A leucine on a helix of the target, an MPN domain-containing protein from Alphaproteobacteria, offered a hydrophobic knob for a binder to close around. Nearby lay another leucine and a row of charged side chains. The binder facing them was an 80-residue helical miniprotein. All the structures here were modelled, so every effect on binding is a prediction rather than a measurement.

Target sequence: MRNKQVLSSWSAVIDYCHAAMAHETKEQFRILFLDKRNTLIADEVQQQGTIDHTPVYPREVVKRALELSATALILVHNHPSGDPTPSRADIDMTKLIAEAAKPLGIALHDHVIIGKDGHVSLKGLRLF

Starting binder: SPTMTKGERLELYRTLMRDHRAMAAELGPADPWAPDVIDIFEELFQESLDDGERSERVLRQMAKFRGRLRVAVAEHRAAQ

A model of the two together, with the target as the first chain:
């Protein structure tokens, strides 16, 4: 794709996430790969279905980020229940990915959970 | 567009990998993720070996990581 979206503000990120996931009926986990200008270089669905036990491995996230030459990541998933409250598993996974990315200079900007009528930012809640 | 021959890429890869492994060994528990990152670079380089542009990008990422390891080693030595 030649013309890539620039996610230059938090509202732009949130609008993008809601648009991408507003109609999902199952849990979907996505990773937004960004360059240093916050240009979206890839938006990849990692799994669909139940996310109660996350299969997302920090090693594989970092490998993909390196393949894409990403310098930043945003984690996104939805709770089809409509409740965007983070689980402990969500928080733990987020921390592990942030720690794996840090020595490579890859920033984890946030993990956003999309609910029916709202969203939660794990960074905004200072959960990682 | 690649600027290196395949032989030059292999030689640089070996140098970077040797440096990564030596610094990761010195850091030990101070950088518990370094061994995993080194394994990732090995996989990426092997997967890109026949694509000069891809393998040069991998080598640039490896060189950046070497720079970060050098800083980490210097800090580790200063704290001893």
């Amino acid at each position: 794709m030649r013309n890539k979206q620039v996610l230059s503000s938090w509202s732009a990120v949130i609008d993008y996430c809601h648009a991408a996931m507003a109609h999902e009926t199952k849990e979907q986990f996505r990773i937004l790969f960004l360059d240093k200008r916050n240009t979206l270089i890839a938006d990849e669905v990692q799994q669909q279905g139940t996310i109660d036990h996350t299969p997302v491995y920090p090693r594989e996230v970092v490998k993909r980020a390196l393949e894409l030459s990403a310098t930043a990541l945003i984690l996104v998933h939805n709770h089809p229940s409509g409740d965007p409250t983070p689980s402990r598993a969500d928080i733990d996974m987020t921390k592990l990915i942030a720690e794996a990315a840090k020595p490579l200079g890859i920033a984890l900007h946030d993990h956003v959970i999309i609910g029916k009528d709202g969203h939660v930012s794990l960074k905004g809640l200072r959960l990682f | 567009s690649p600027t290196m021959t395949k032989g030059e890429r292999l030689e640089l890869y070996r140098t970077l990998m040797r440096d990564h492994r030596a610094m990761a060994a010195e850091l030990g528990p101070a950088d518990p993720w370094a061994p995993d990152v080194i394994d990732i670079f090995e996989e990426l380089f092997q997967e890109s070996l026949d694509d000069g542009e891809r393998s040069e990008r991998v080598l640039r990422q490896m060189a950046k990581f070497r720079g970060r390891l050098r800083v980490a080693v210097a800090e580790h030595r200063a704290a001893q």

That knob, the target's Leu104, sat among Val37 and Phe41 from the binder's second helix and Phe65 and Arg68 from its third. The other target leucine, Leu66, met the binder's Phe41, Leu44 and Gln61, while the target's Arg59 and Lys63 faced Ile40 and the acidic Glu43 and Glu47. Each mutant was compared with the baseline, meaning the best design up to that point.

W33Q, in the binder's second helix, raised computed binding. The tryptophan had rested against the target's Ala100, whereas glutamine lay against Pro103 and hydrogen-bonded to the backbone of Glu99. That polar link probably suited the spot better than a bulky ring, and Gln33 joined the baseline.

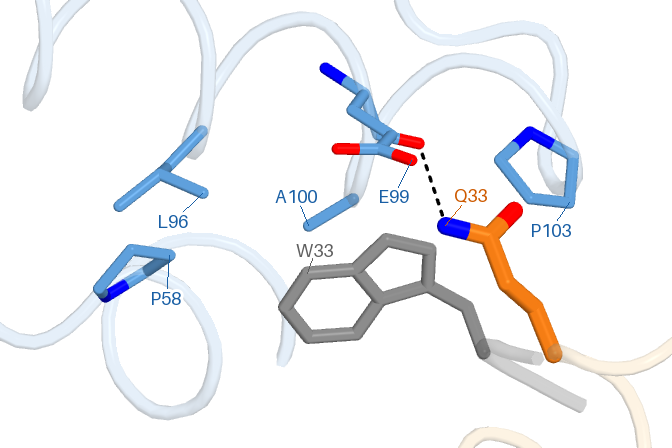
W33Q is shown with the old side chain in gray, the new one in orange and target residues, including Glu99, Ala100 and Pro103, in blue. The close-ups each come from a single predicted structure, whose polar contacts are dashed; some don't hold up in repeat predictions, and the text doesn't count them.

With Q33E, computed binding went down sharply. Glutamate kept the contact with the target's Pro103 but lost the hydrogen bond. Although shaped much like glutamine, it has no hydrogen to offer a backbone carbonyl, and its charge may have been unwelcome near the target's Glu99.

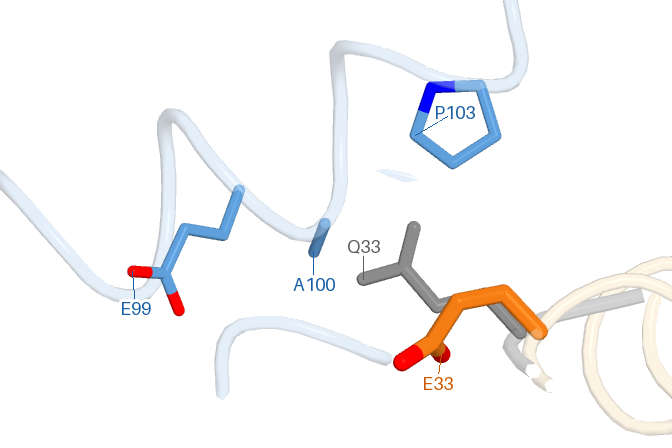
Q33E is shown beside the target's Glu99, Ala100 and Pro103.

Q33M lowered computed binding. Methionine also gave up the hydrogen bond and only grazed the target's Pro103. Being neutral may explain why it cost less than glutamate.

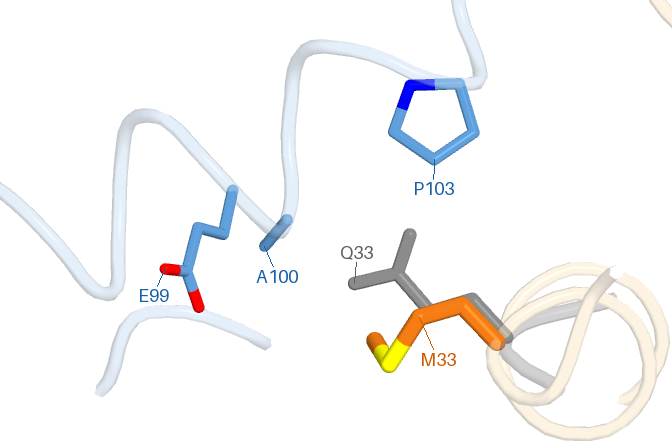
Q33M appears with target residues Glu99, Ala100 and Pro103.

I40Q sent computed binding far down. In the second helix, Ile40 had leaned on the target's Arg59 and Lys63, and the mutant could not be placed reliably on the target. Arginine and lysine have long hydrocarbon stems beneath their charged tips, which likely favored isoleucine over a polar amide.

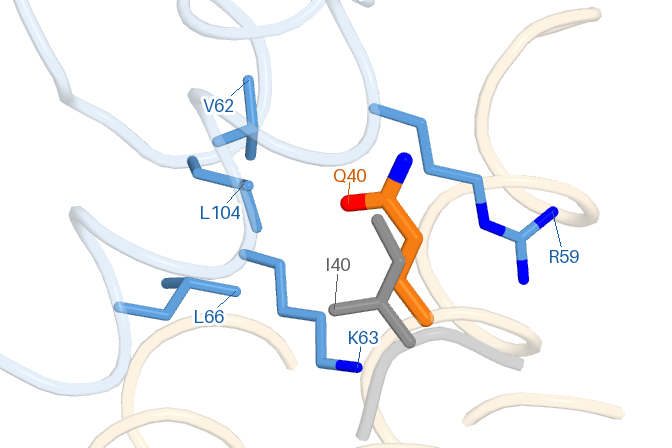
I40Q is drawn among the target's Arg59, Val62, Lys63, Leu66 and Leu104.

Pairing R57Y with R68Y in the third helix brought a large drop in computed binding. Arg57 had only brushed the target's Glu67, but Arg68 had lain along Leu104 and hydrogen-bonded to the backbone of Pro103. No dependable bound arrangement emerged. Losing Arg68 seemed the likelier cause, though neither change was tested alone.

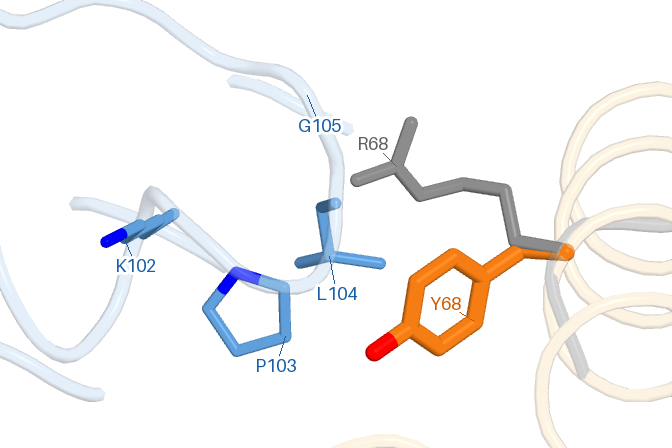
R68Y is overlaid on the earlier design's pose, near the target's Pro103 and Leu104.

When D39N and F41Y were combined in the second helix, computed binding fell steeply. Asp39 had hardly reached the target's Arg59, while Phe41 had spanned Leu66 and Leu104. The mutant's placement was uncertain. A hydroxyl between leucines could be costly, but so could removing a negative charge near arginine.

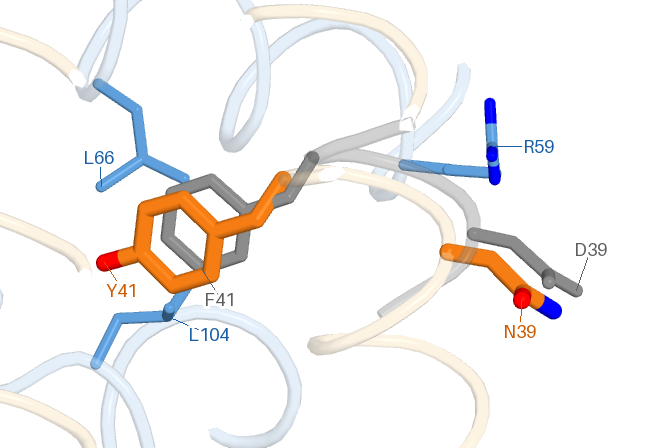
F41Y and D39N are shown with the target's Arg59, Leu66 and Leu104.

E43R with R68F also drove computed binding far down, leaving no trustworthy complex. Glu43 had formed salt bridges with the target's Arg59 and Lys63, so an arginine there would be expected to repel both. Phenylalanine, meanwhile, could not reproduce Arg68's hydrogen bond to the target backbone. Either change might have been responsible.

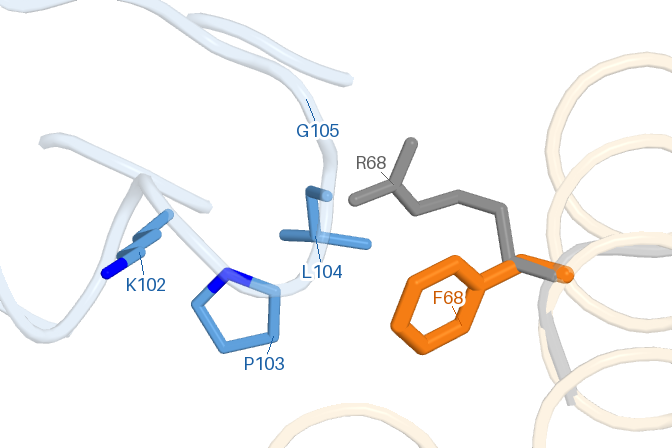
R68F is laid onto the earlier design's pose beside target residues Lys102 through Gly105.

The mutant carrying E43M and F65K showed a steep fall in computed binding, and its position on the target was unresolved. Methionine removed the charge behind Glu43's salt bridges, and lysine put a charge where Phe65 had covered the target's Leu104. Both were plausible penalties that the pairing could not separate.

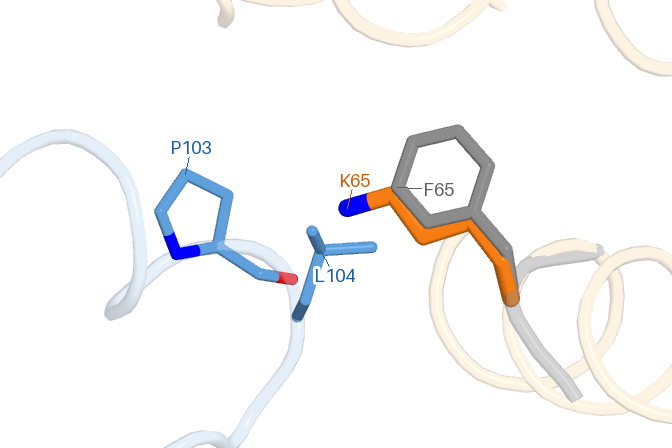
F65K is superimposed on the earlier design's pose next to the target's Pro103 and Leu104.

Q61F, in the third helix, cut computed binding heavily. In this baseline, Gln61 had hydrogen-bonded to Ser69 in a target loop. A phenyl ring cannot make that bond and may have been too bulky, though there was no reliable model of the complex to confirm it.

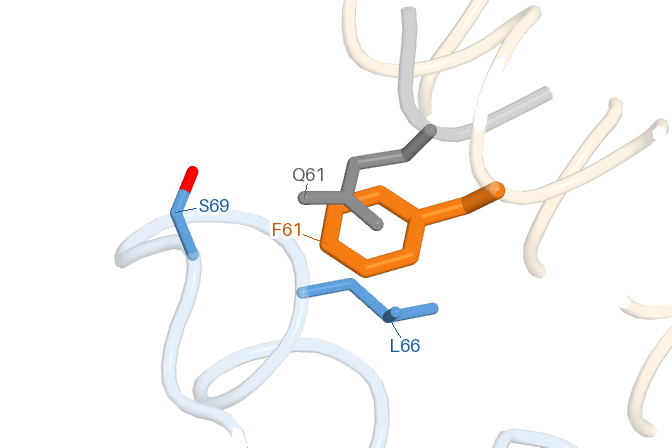
Q61F appears beside the target's Leu66 and Ser69.

After D31L, in a binder loop, computed binding went up. Aspartate had made no consistent contact with the target, and leucine just reached Pro103. Such a light touch hardly explains the gain, although a nonpolar side chain may fit better beside proline. Leu31 was carried forward with Gln33.

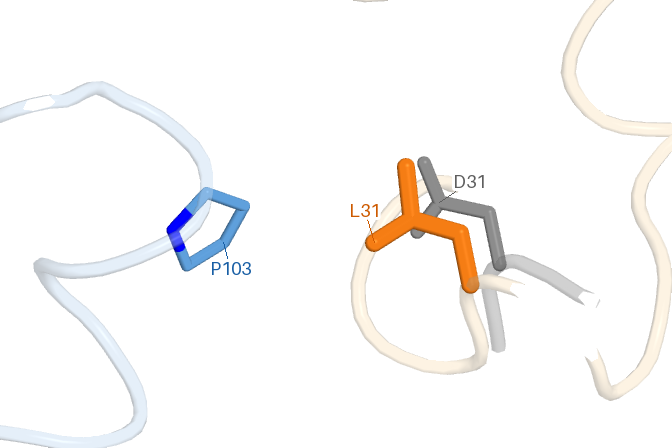
D31L is shown near the target's Pro103.

Q61S took computed binding down. In the updated baseline Gln61 had rested on the target's Leu66, and serine instead hydrogen-bonded to that residue's backbone and to Ser69. Elsewhere, the binder's Phe41 lost contact with the target's Leu104. The new bonds apparently did not repay the lost packing.

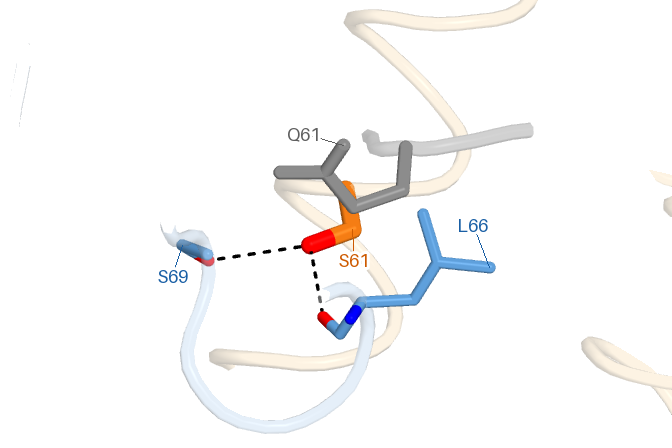
Q61S is drawn with target residues Leu66 and Ser69.

With F41L, computed binding declined. Phenylalanine had touched both Leu66 and Leu104 on the target, but leucine reached only Leu66. Being hydrophobic seemed insufficient here without the size to span the gap.

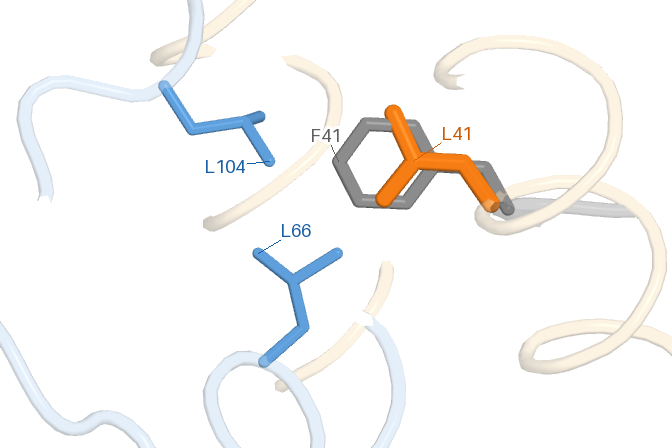
F41L is shown with the target's Leu66 and Leu104.

R68E pushed computed binding a long way down. Arginine had stretched along the target's Leu104, whereas the shorter glutamate merely skimmed Pro103. These residues sit at the end of a helix, where exposed backbone carbonyls tend to favor positive charge, so the charge reversal may have added to the cost.

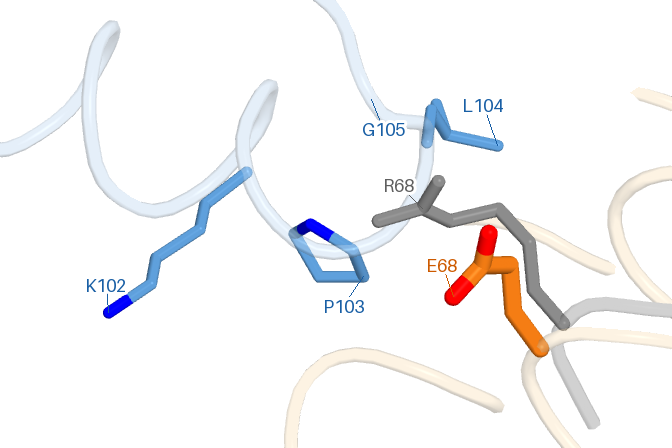
R68E appears alongside the target's Lys102, Pro103, Leu104 and Gly105.

L44P made computed binding plunge, and no convincing complex remained. Leu44 had nestled against the target's Lys63, Leu66 and Glu67. Proline lacks both leucine's reach and the backbone hydrogen a helix relies on, so it probably disturbed the second helix as well as the contact.

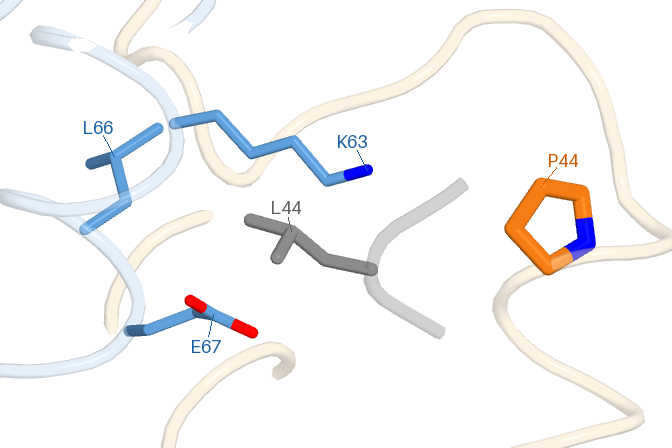
L44P is overlaid on the earlier design's pose by the target's Lys63, Leu66 and Glu67.

Together, L44R and F65I lowered computed binding greatly and left the binder's placement in doubt. Arginine brought positive charge to Leu44's spot beside the target's Lys63, while isoleucine replaced a ring that had covered Pro103 and Leu104. Repulsion, poorer packing or both could have been at work.

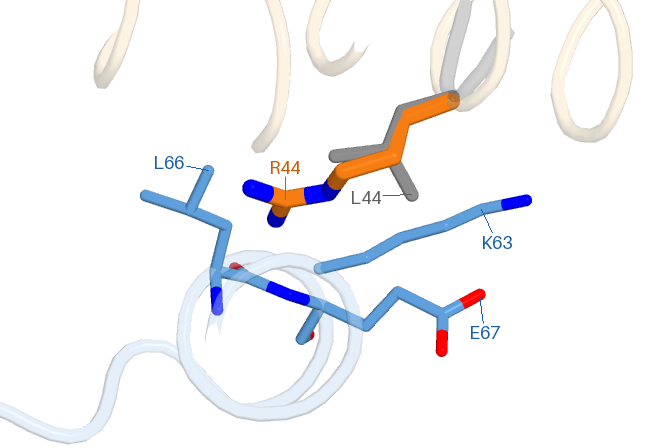
L44R is placed on the earlier design's pose with the target's Lys63, Leu66 and Glu67.

R57Q left computed binding about level. Arginine had made glancing contact with the target's Glu67 and Ser69, and glutamine hydrogen-bonded to Ser69 and the Leu66 backbone. The binder's Gln61 also bonded to that backbone and its Ile40 reached the target's Val62, but its Arg54 lost a salt bridge to Glu67. Gains and losses may have cancelled, and the baseline kept Arg57.

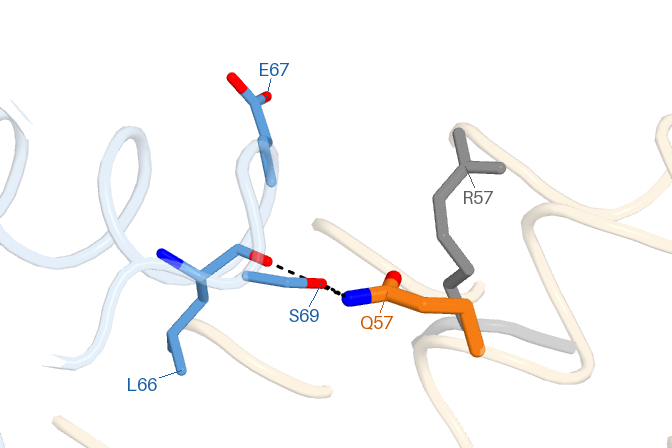
R57Q is shown near the target's Leu66, Glu67 and Ser69.

Under Q33D plus I40Y, computed binding dropped sharply, with no settled fit to inspect. Gln33 had lain against the target's Pro103, and Ile40 against Arg59 and Lys63. Aspartate recalled the unfavorable glutamate at position 33, and tyrosine may have crowded its neighbors, but their separate effects were unknown.

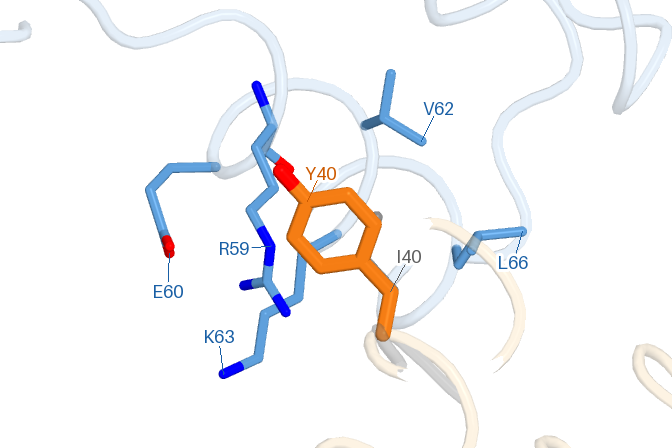
I40Y is superimposed on the earlier design's pose among target residues including Arg59, Val62 and Lys63.

V37I and K64D together moved computed binding up. With an extra carbon, Ile37 kept valine's contact with the target's Leu104 and extended to Pro103. Position 64, in the third helix, traded a faint contact with the target's Thr71 for a faint one with Leu104.

Elsewhere, the binder's Leu31 settled against Pro103, its Ile40 reached Val62 and its Gln61 bonded to the Leu66 backbone, while its Arg54 lost the salt bridge to Glu67. Fuller hydrophobic packing was a reasonable explanation, but neither change could be credited alone. Both entered the baseline.

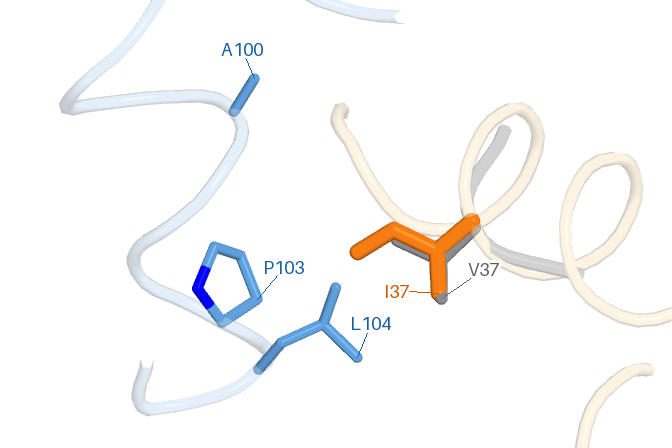
V37I is drawn beside the target's Ala100, Pro103 and Leu104.

D64H made no appreciable difference to computed binding. Aspartate had only grazed the target's Leu104, and histidine found no lasting partner, suggesting a peripheral position. The binder's Arg68 gained contact with the target's Pro103 and hydrogen bonds to the backbones of Lys102 and Pro103, without evident benefit. Asp64 stayed.

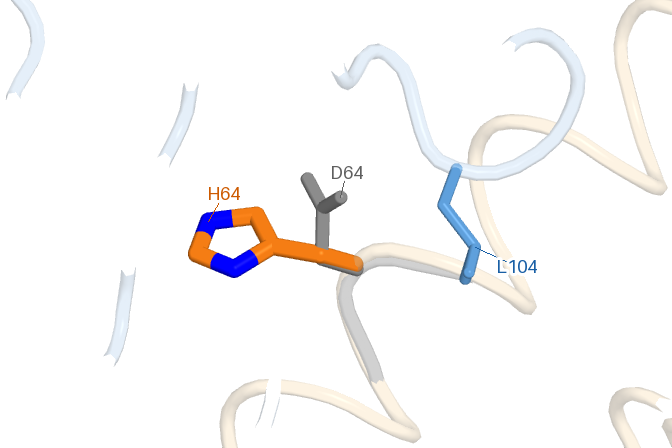
D64H is shown with the target's Leu104.

The best design overall carried D31L, W33Q, V37I and K64D. Its computed binding was far above that of the starting binder, and its interface was modelled with confidence.

Final binder: SPTMTKGERLELYRTLMRDHRAMAAELGPALPQAPDIIDIFEELFQESLDDGERSERVLRQMADFRGRLRVAVAEHRAAQ

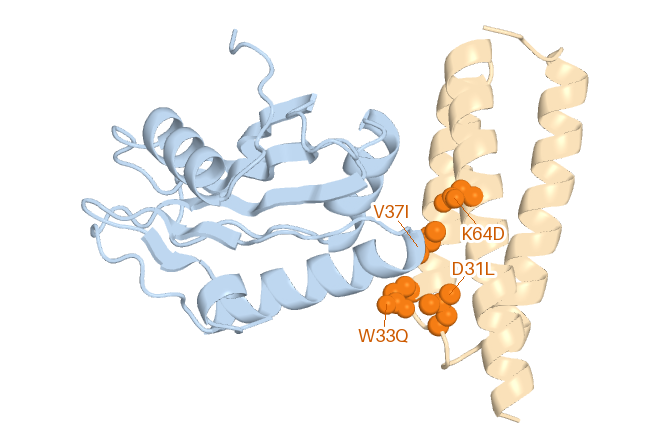
The whole final complex is shown with the target in pale blue, the binder in pale orange and the side chains that differ from the start as orange spheres.

For this target, the predictions favored a hydrophobic cover over Leu66, Pro103 and Leu104. On the binder, that meant phenylalanine at 41 to span the leucines, leucine at 44, phenylalanine at 65 and isoleucine at 40 against the target's Arg59, Val62 and Lys63. Leucine at 31 and isoleucine at 37 extended the cover around Pro103, although positions 37 and 65 were only ever changed alongside others.

Around that core, the favored binder had glutamine at 33 for the target's Glu99 backbone, glutamine at 61 beside Leu66 and a long arginine at 68 along Leu104. Its glutamates at 43 and 47 met the target's positive charges, though neither was tested alone, while positions 57 and 64 allowed some variation. The predictions argued against acids at 33 or 68, a polar side chain at 40, a smaller one at 41, a large ring or short serine at 61, and proline within the binding helix.